Interviewer: The target is a DUF1653 domain-containing protein from Cetobacterium: MNKNLWKNNKNSKLYEVLNYNILNCTNEQDGQIMYLYRVFSEEVLDSEGNEKLFVRSEDEFKTKFTKYSL

The starting antibody Fv, numbered sequentially along each chain, is: VH: QVQLQQSGAELVKPGASVKLSCKASGYTFTDYFMHWVKQRPGQGLEWIGEIAPKEGVTNYNQIFEGKATLTVDKSSTTAYLQLSSLTSEDSAVYYCARIDNPILTIAYWGQGTSVTVSS VL: DIVMTQSPSSLTVTAGEKVTMTCKSSQSLLISRLKENFLTWYQQIPGQPPKLLIYWASKRYSGVPDRFTGSGSGTDFTLTISSVQAEDLAVYYCQNTRYPPYTFGVGTKLELK

Designer: All structures are computed, and each effect comes from comparing predicted interfaces, not from measurement.

Interviewer: How does a candidate with tryptophan in place of heavy-chain Glu50 compare with the start?

Designer: It is predicted to bind far more weakly. This CDR-H2 glutamate makes a salt bridge with target Lys7 and a hydrogen bond to Ser12. With tryptophan, no reliable pose emerges, perhaps because the ring is too bulky for this polar spot. The start remains our working design.

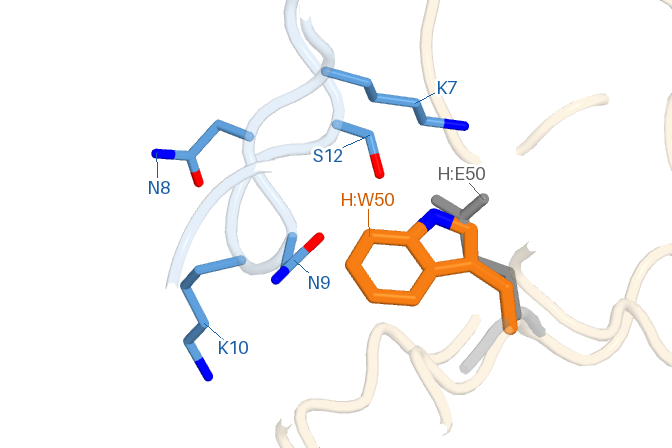
Tryptophan (orange) in place of heavy-chain Glu50 (gray), overlaid on the earlier pose near target Lys7 and Ser12 (blue). Only one of the repeated predictions is pictured each time, with dashes for its possible hydrogen bonds; the text counts only contacts that most of the models share.

Interviewer: Gain, loss or neutral: tyrosine in place of heavy-chain Glu55, isoleucine in place of heavy-chain Leu104 and glutamine in place of light-chain Tyr102?

Designer: A predicted loss. Tyr55 rests against target Thr63, giving up a hydrogen bond to Asn9 and a salt bridge with Lys64. Ile104 trades target Leu14 for Met1, and Gln102 drops the hydrogen bond to target Lys7. The lost polar bonds may matter, but no single mutation can be blamed.

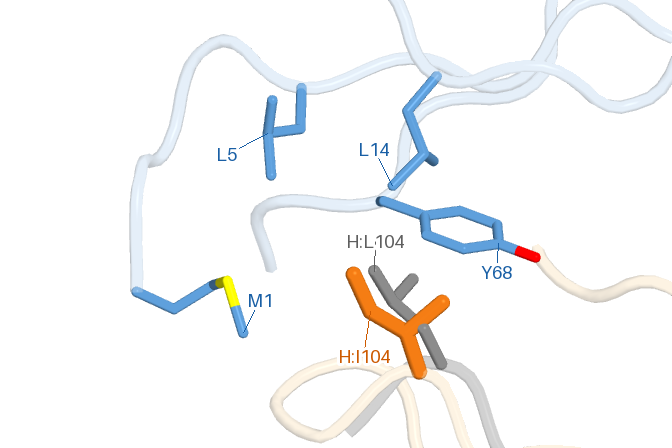
Isoleucine in place of heavy-chain Leu104, with target Met1, Leu14 and Tyr68.

Interviewer: True or false: glutamate in place of light-chain Ile31 favors binding.

Designer: False; predicted binding is about the same. In CDR-L1, isoleucine sits against target Ser41, while glutamate only grazes Phe40 and Ser41. The original contact seems to contribute little.

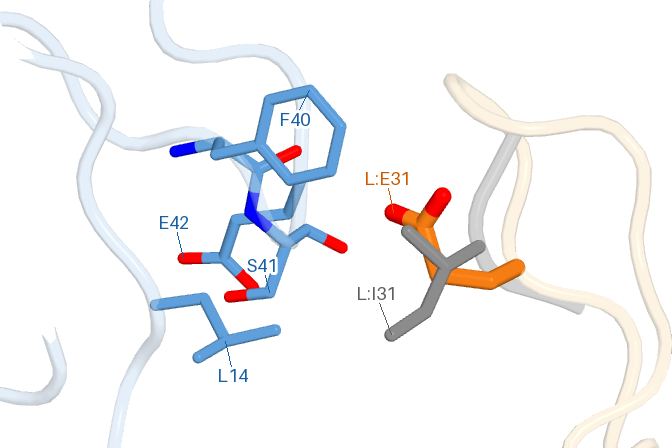
Glutamate in place of light-chain Ile31, with target Phe40 and Ser41.

Interviewer: Is tryptophan in place of heavy-chain Leu104 worth it?

Designer: Not for binding; little change is expected. This CDR-H3 leucine touches target Leu14 and Tyr68. Tryptophan keeps only Tyr68, so its extra bulk apparently buys nothing.

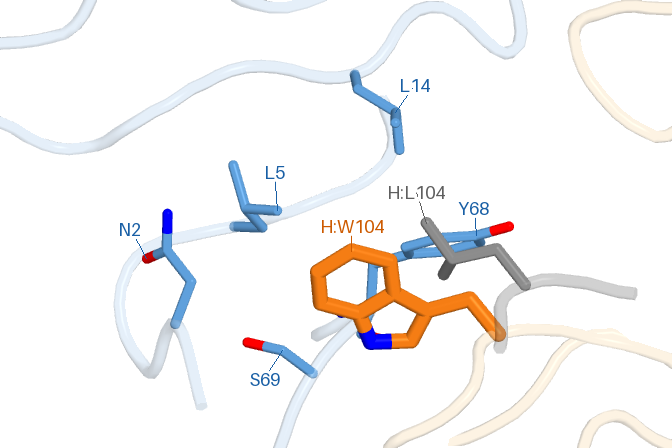
Tryptophan in place of heavy-chain Leu104, with target Leu14 and Tyr68.

Interviewer: What would you expect from histidine in place of heavy-chain Tyr32, methionine in place of light-chain Ile31 and glutamate in place of light-chain Pro100?

Designer: Stronger predicted binding, so this becomes the working design. His32, like the tyrosine, just brushes target Thr66. Flexible Met31 reaches the hydrophobic target residues Leu14 and Phe40 as well as Ser41. Glu100, in CDR-L3, adds a hydrogen bond to target Ser12 that proline's side chain cannot make. Either addition could help, but they arrive together.

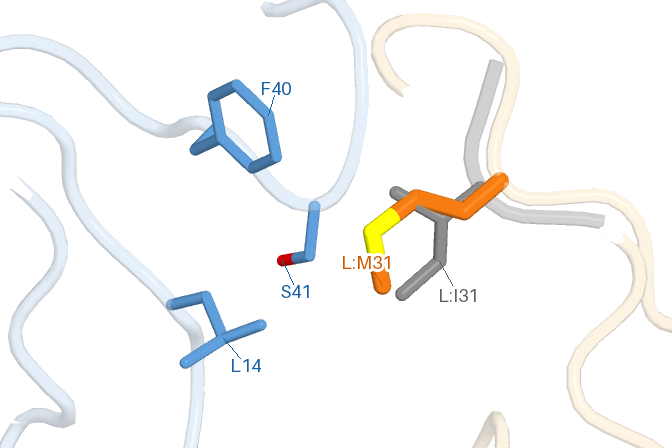
Methionine in place of light-chain Ile31, with target Leu14, Phe40 and Ser41.

Interviewer: Better or worse with glutamate in place of heavy-chain Phe33, aspartate in place of heavy-chain Ile99 and isoleucine in place of light-chain Glu100?

Designer: Worse, the prediction says. Phe33, in CDR-H1, lies against target Lys7, Asn9, Thr66 and Tyr68; glutamate gains a salt bridge with Lys7 but abandons the rest. Asp99 loses a faint touch on target Tyr68, and Ile100 cannot hydrogen-bond to target Ser12. Together, those losses seem to outweigh the new charge pair.

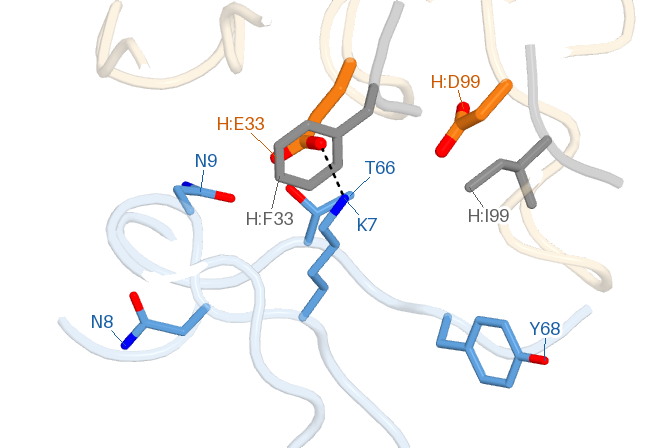
Glutamate in place of heavy-chain Phe33 and aspartate in place of heavy-chain Ile99, with target Lys7, Asn9, Thr66 and Tyr68.

Interviewer: How does lysine in place of light-chain Leu34 compare with the working design?

Designer: It is modelled to bind far more weakly. Both side chains meet target Phe40, though a charge may suit that hydrophobic surface poorly. Elsewhere, heavy-chain Glu55 loses its hydrogen bond to target Asn9. The local contacts don't explain so large a drop.

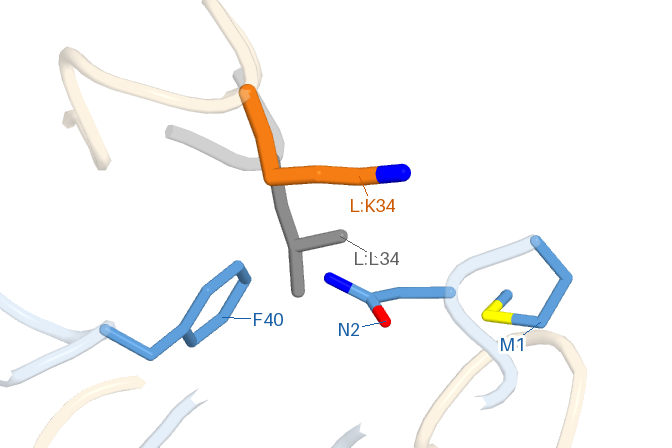
Lysine in place of light-chain Leu34, with target Met1 and Phe40.

Interviewer: How would you label a heavy chain with glutamine in place of Glu50, histidine in place of Lys54 and glutamine in place of Asn101?

Designer: Neutral, as computed. Gln50 keeps the hydrogen bond to target Ser12 without the Lys7 salt bridge. His54 stays against target Thr63 but loses the bond to Lys62's backbone, and Gln101 preserves asparagine's contacts. The salt bridge looks dispensable in this combination, which suggests tryptophan's trouble there is more than lost charge.

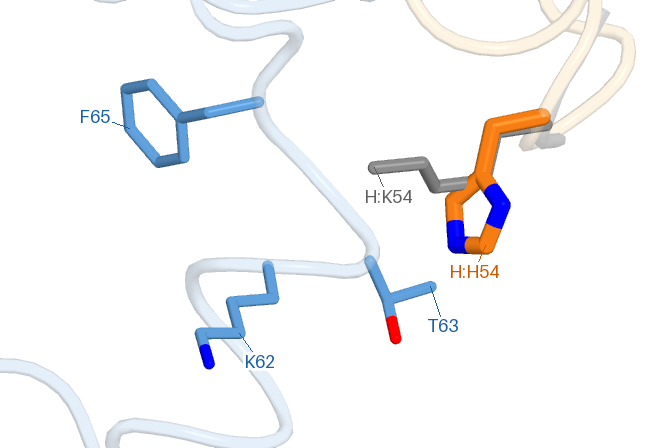
Histidine in place of heavy-chain Lys54, with target Lys62 and Thr63.

Interviewer: True or false: binding benefits from arginine in place of heavy-chain Lys54, leucine in place of heavy-chain Asn101 and aspartate in place of light-chain Arg98.

Designer: False; it is expected to stay about level. Arg54 only skims target Lys62 and Phe65. The other two mutations give up hydrogen bonds to the target backbone, at Lys67 and Ser41 respectively. Leu101 does spread across target Tyr68, Ser69 and Leu70, which may compensate.

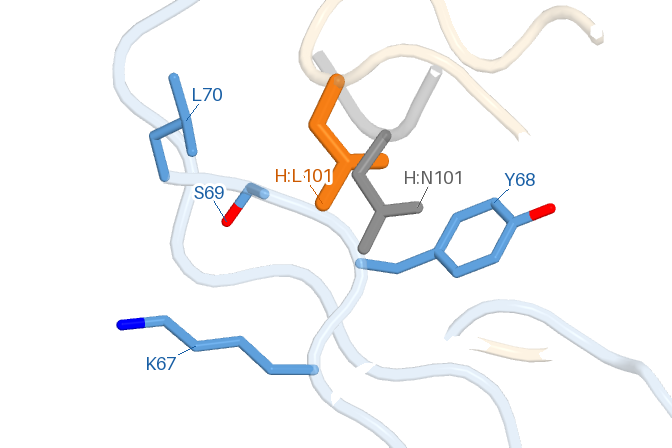
Leucine in place of heavy-chain Asn101, with target Lys67 through Leu70.

Interviewer: Is arginine in place of heavy-chain Pro102 worthwhile?

Designer: Probably; a gain is predicted, and we carry it forward. Both residues contact target Leu70. Next door, heavy-chain Asn101 moves its hydrogen bond from the backbone of target Lys67 to that of Tyr68, touches Ser69 and forms a backbone-to-backbone bond with Leu70. Removing proline's constraint may let CDR-H3 settle along the target's tail.

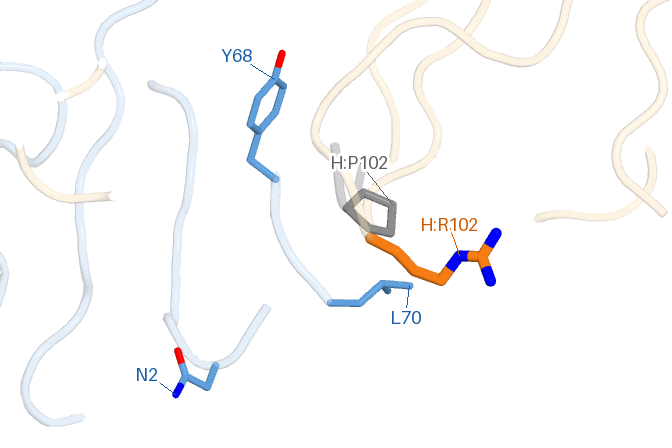
Arginine in place of heavy-chain Pro102, with target Tyr68 and Leu70.

Interviewer: What should we expect from serine in place of heavy-chain Ala52?

Designer: Much weaker binding, by the prediction. Alanine nestles against target Asn9, whereas serine merely grazes Thr66 in a shifted pose. Heavy-chain Phe33 also loses target Asn9, and heavy-chain Lys54 loses its contacts. I infer a snug site with little tolerance for an added hydroxyl.

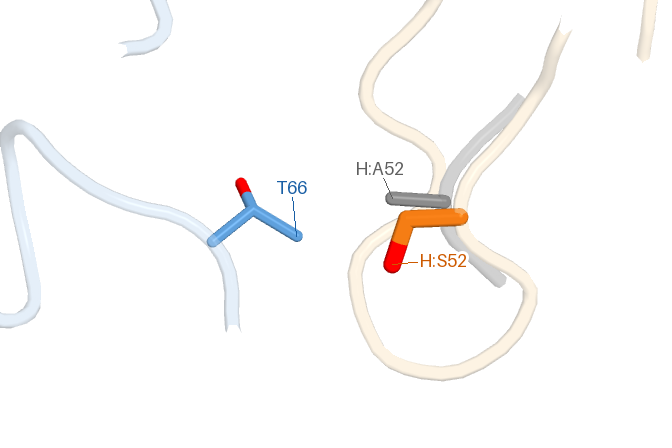
Serine in place of heavy-chain Ala52 near target Thr66, with the old binder overlaid on the new pose.

Interviewer: Does threonine in place of heavy-chain Glu55 make things better or worse?

Designer: Far worse, according to the model. Glutamate hydrogen-bonds to target Asn9, rests on Thr63 and pairs with Lys64's positive charge. Threonine, shorter and neutral, manages only a slight touch on target Thr66, and neighboring contacts with Asn9 vanish too. Glutamate's reach and charge probably anchor CDR-H2, consistent with the earlier tyrosine candidate.

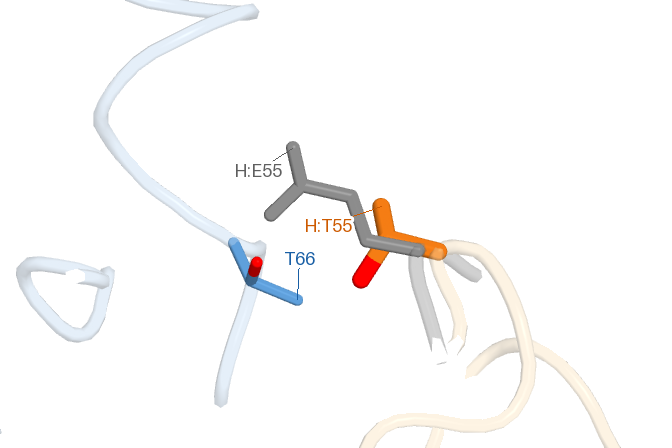
Threonine in place of heavy-chain Glu55 near target Thr66, with the old binder overlaid on the new pose.

Interviewer: How does a candidate fare with threonine in place of heavy-chain Val57, leucine in place of heavy-chain Asn101 and proline in place of light-chain Tyr99?

Designer: It is predicted to bind more weakly. Thr57 retains valine's contacts with target Asn9 and Lys10. Leu101 still lines the target's tail but lacks the hydrogen bond to Tyr68's backbone. Pro99 gains contact with target Tyr68, while heavy-chain Phe33 loses it and light-chain Arg98 loses its bond to target Ser41. Proline may be reshaping CDR-L3, though this candidate cannot establish that.

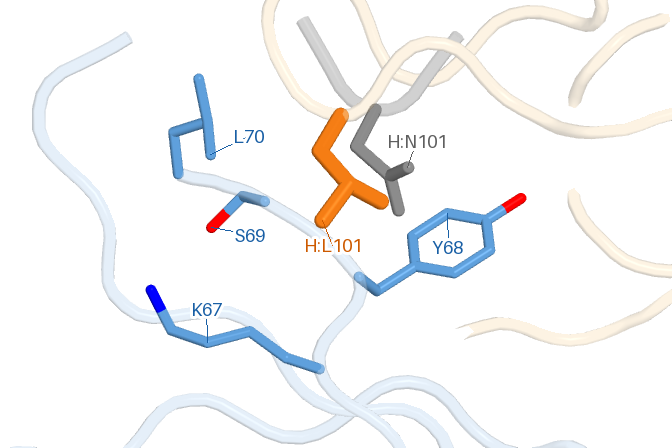
Leucine in place of heavy-chain Asn101, with target Tyr68, Ser69 and Leu70.

Interviewer: Gain, loss or neutral for asparagine in place of heavy-chain Lys54?

Designer: A computed gain, making this the working design. Lysine touches target Thr63 and hydrogen-bonds to the backbone of Lys62. Asparagine bonds to target Asn9 and Thr66, plus the backbones of Lys62, Thr63 and Phe65. Its compact amide both donates and accepts hydrogen bonds, which seems to suit the end of this target helix.

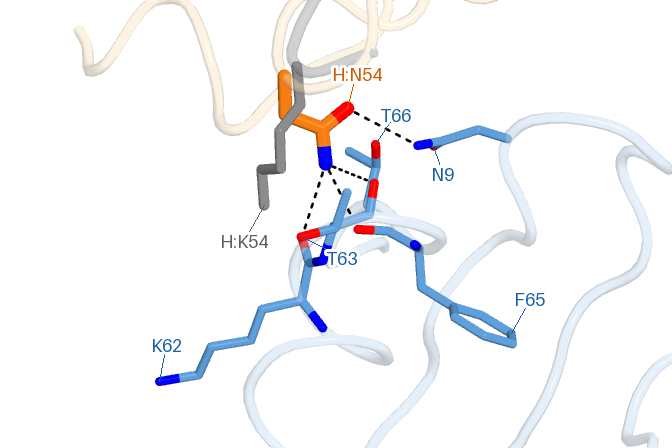
Asparagine in place of heavy-chain Lys54, with target Asn9, Lys62, Thr63, Phe65 and Thr66.

Interviewer: True or false: valine in place of heavy-chain Ile103 helps.

Designer: False; predicted binding is essentially unaffected. Neither residue keeps hold of the target from this CDR-H3 position.

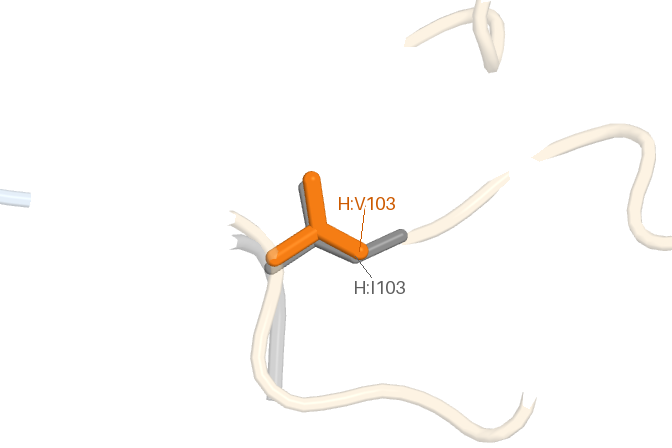
Valine in place of heavy-chain Ile103, with no target residue close enough to draw.

Interviewer: Is it worth giving the heavy chain threonine in place of Val57, valine in place of Ile99 and leucine in place of Asn101?

Designer: Not for binding; no real change is expected. Thr57 keeps target Asn9 and Lys10, while the shorter Val99 eases away from target Tyr68. Leu101 touches target Tyr68 and Leu70 but loses Ser69 and asparagine's hydrogen bond. Since Thr57 and Leu101 are tolerated here, light-chain Pro99 becomes the likelier cause of the earlier decline, although the backgrounds differ.

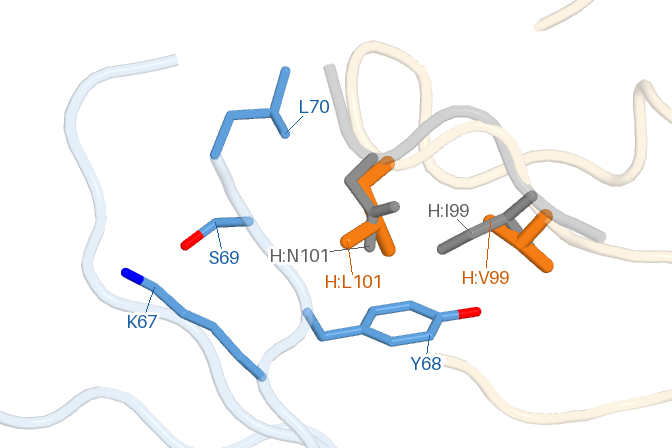
Leucine in place of heavy-chain Asn101 and valine in place of heavy-chain Ile99, with target Tyr68 and Leu70.

Interviewer: Which design comes out best overall?

Designer: The one carrying heavy-chain His32, Asn54 and Arg102 with light-chain Met31 and Glu100. It is predicted to bind far better than the start, with a confidently modelled interface: VH: QVQLQQSGAELVKPGASVKLSCKASGYTFTDHFMHWVKQRPGQGLEWIGEIAPNEGVTNYNQIFEGKATLTVDKSSTTAYLQLSSLTSEDSAVYYCARIDNRILTIAYWGQGTSVTVSS VL: DIVMTQSPSSLTVTAGEKVTMTCKSSQSLLMSRLKENFLTWYQQIPGQPPKLLIYWASKRYSGVPDRFTGSGSGTDFTLTISSVQAEDLAVYYCQNTRYEPYTFGVGTKLELK

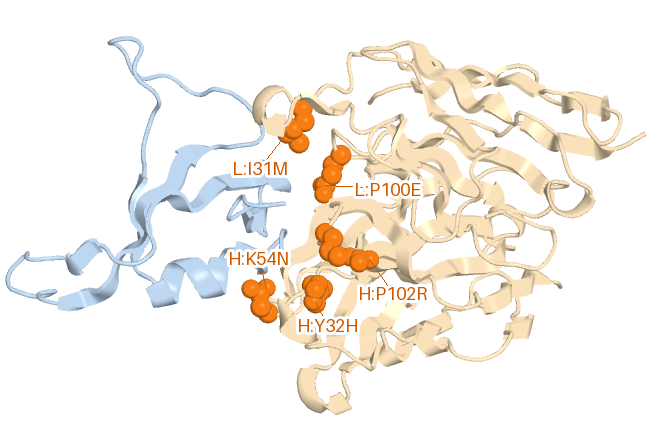
The final complex, with the target pale blue, the binder pale orange and side chains that differ from the start as orange spheres.

Interviewer: What does this target want from a binder?

Designer: The predictions favor a precise fit around target Asn9 and Lys62 through Thr66. On the heavy chain, that means a small alanine at 52, a hydrogen-bonding asparagine at 54, a long, acidic glutamate at 55 and probably the aromatic Phe33. Target Lys7 and Ser12 take polar partners, heavy-chain Glu50 and light-chain Glu100 and Tyr102. Target Phe40 and Leu14 take hydrophobic ones, light-chain Leu34 and Met31. Along the target's tail, arginine is preferred to proline at heavy-chain 102, while heavy-chain 101, 103 and 104 appear more forgiving.

The predictions most clearly disfavor tryptophan at heavy-chain 50, serine at heavy-chain 52, threonine at heavy-chain 55 and lysine at light-chain 34.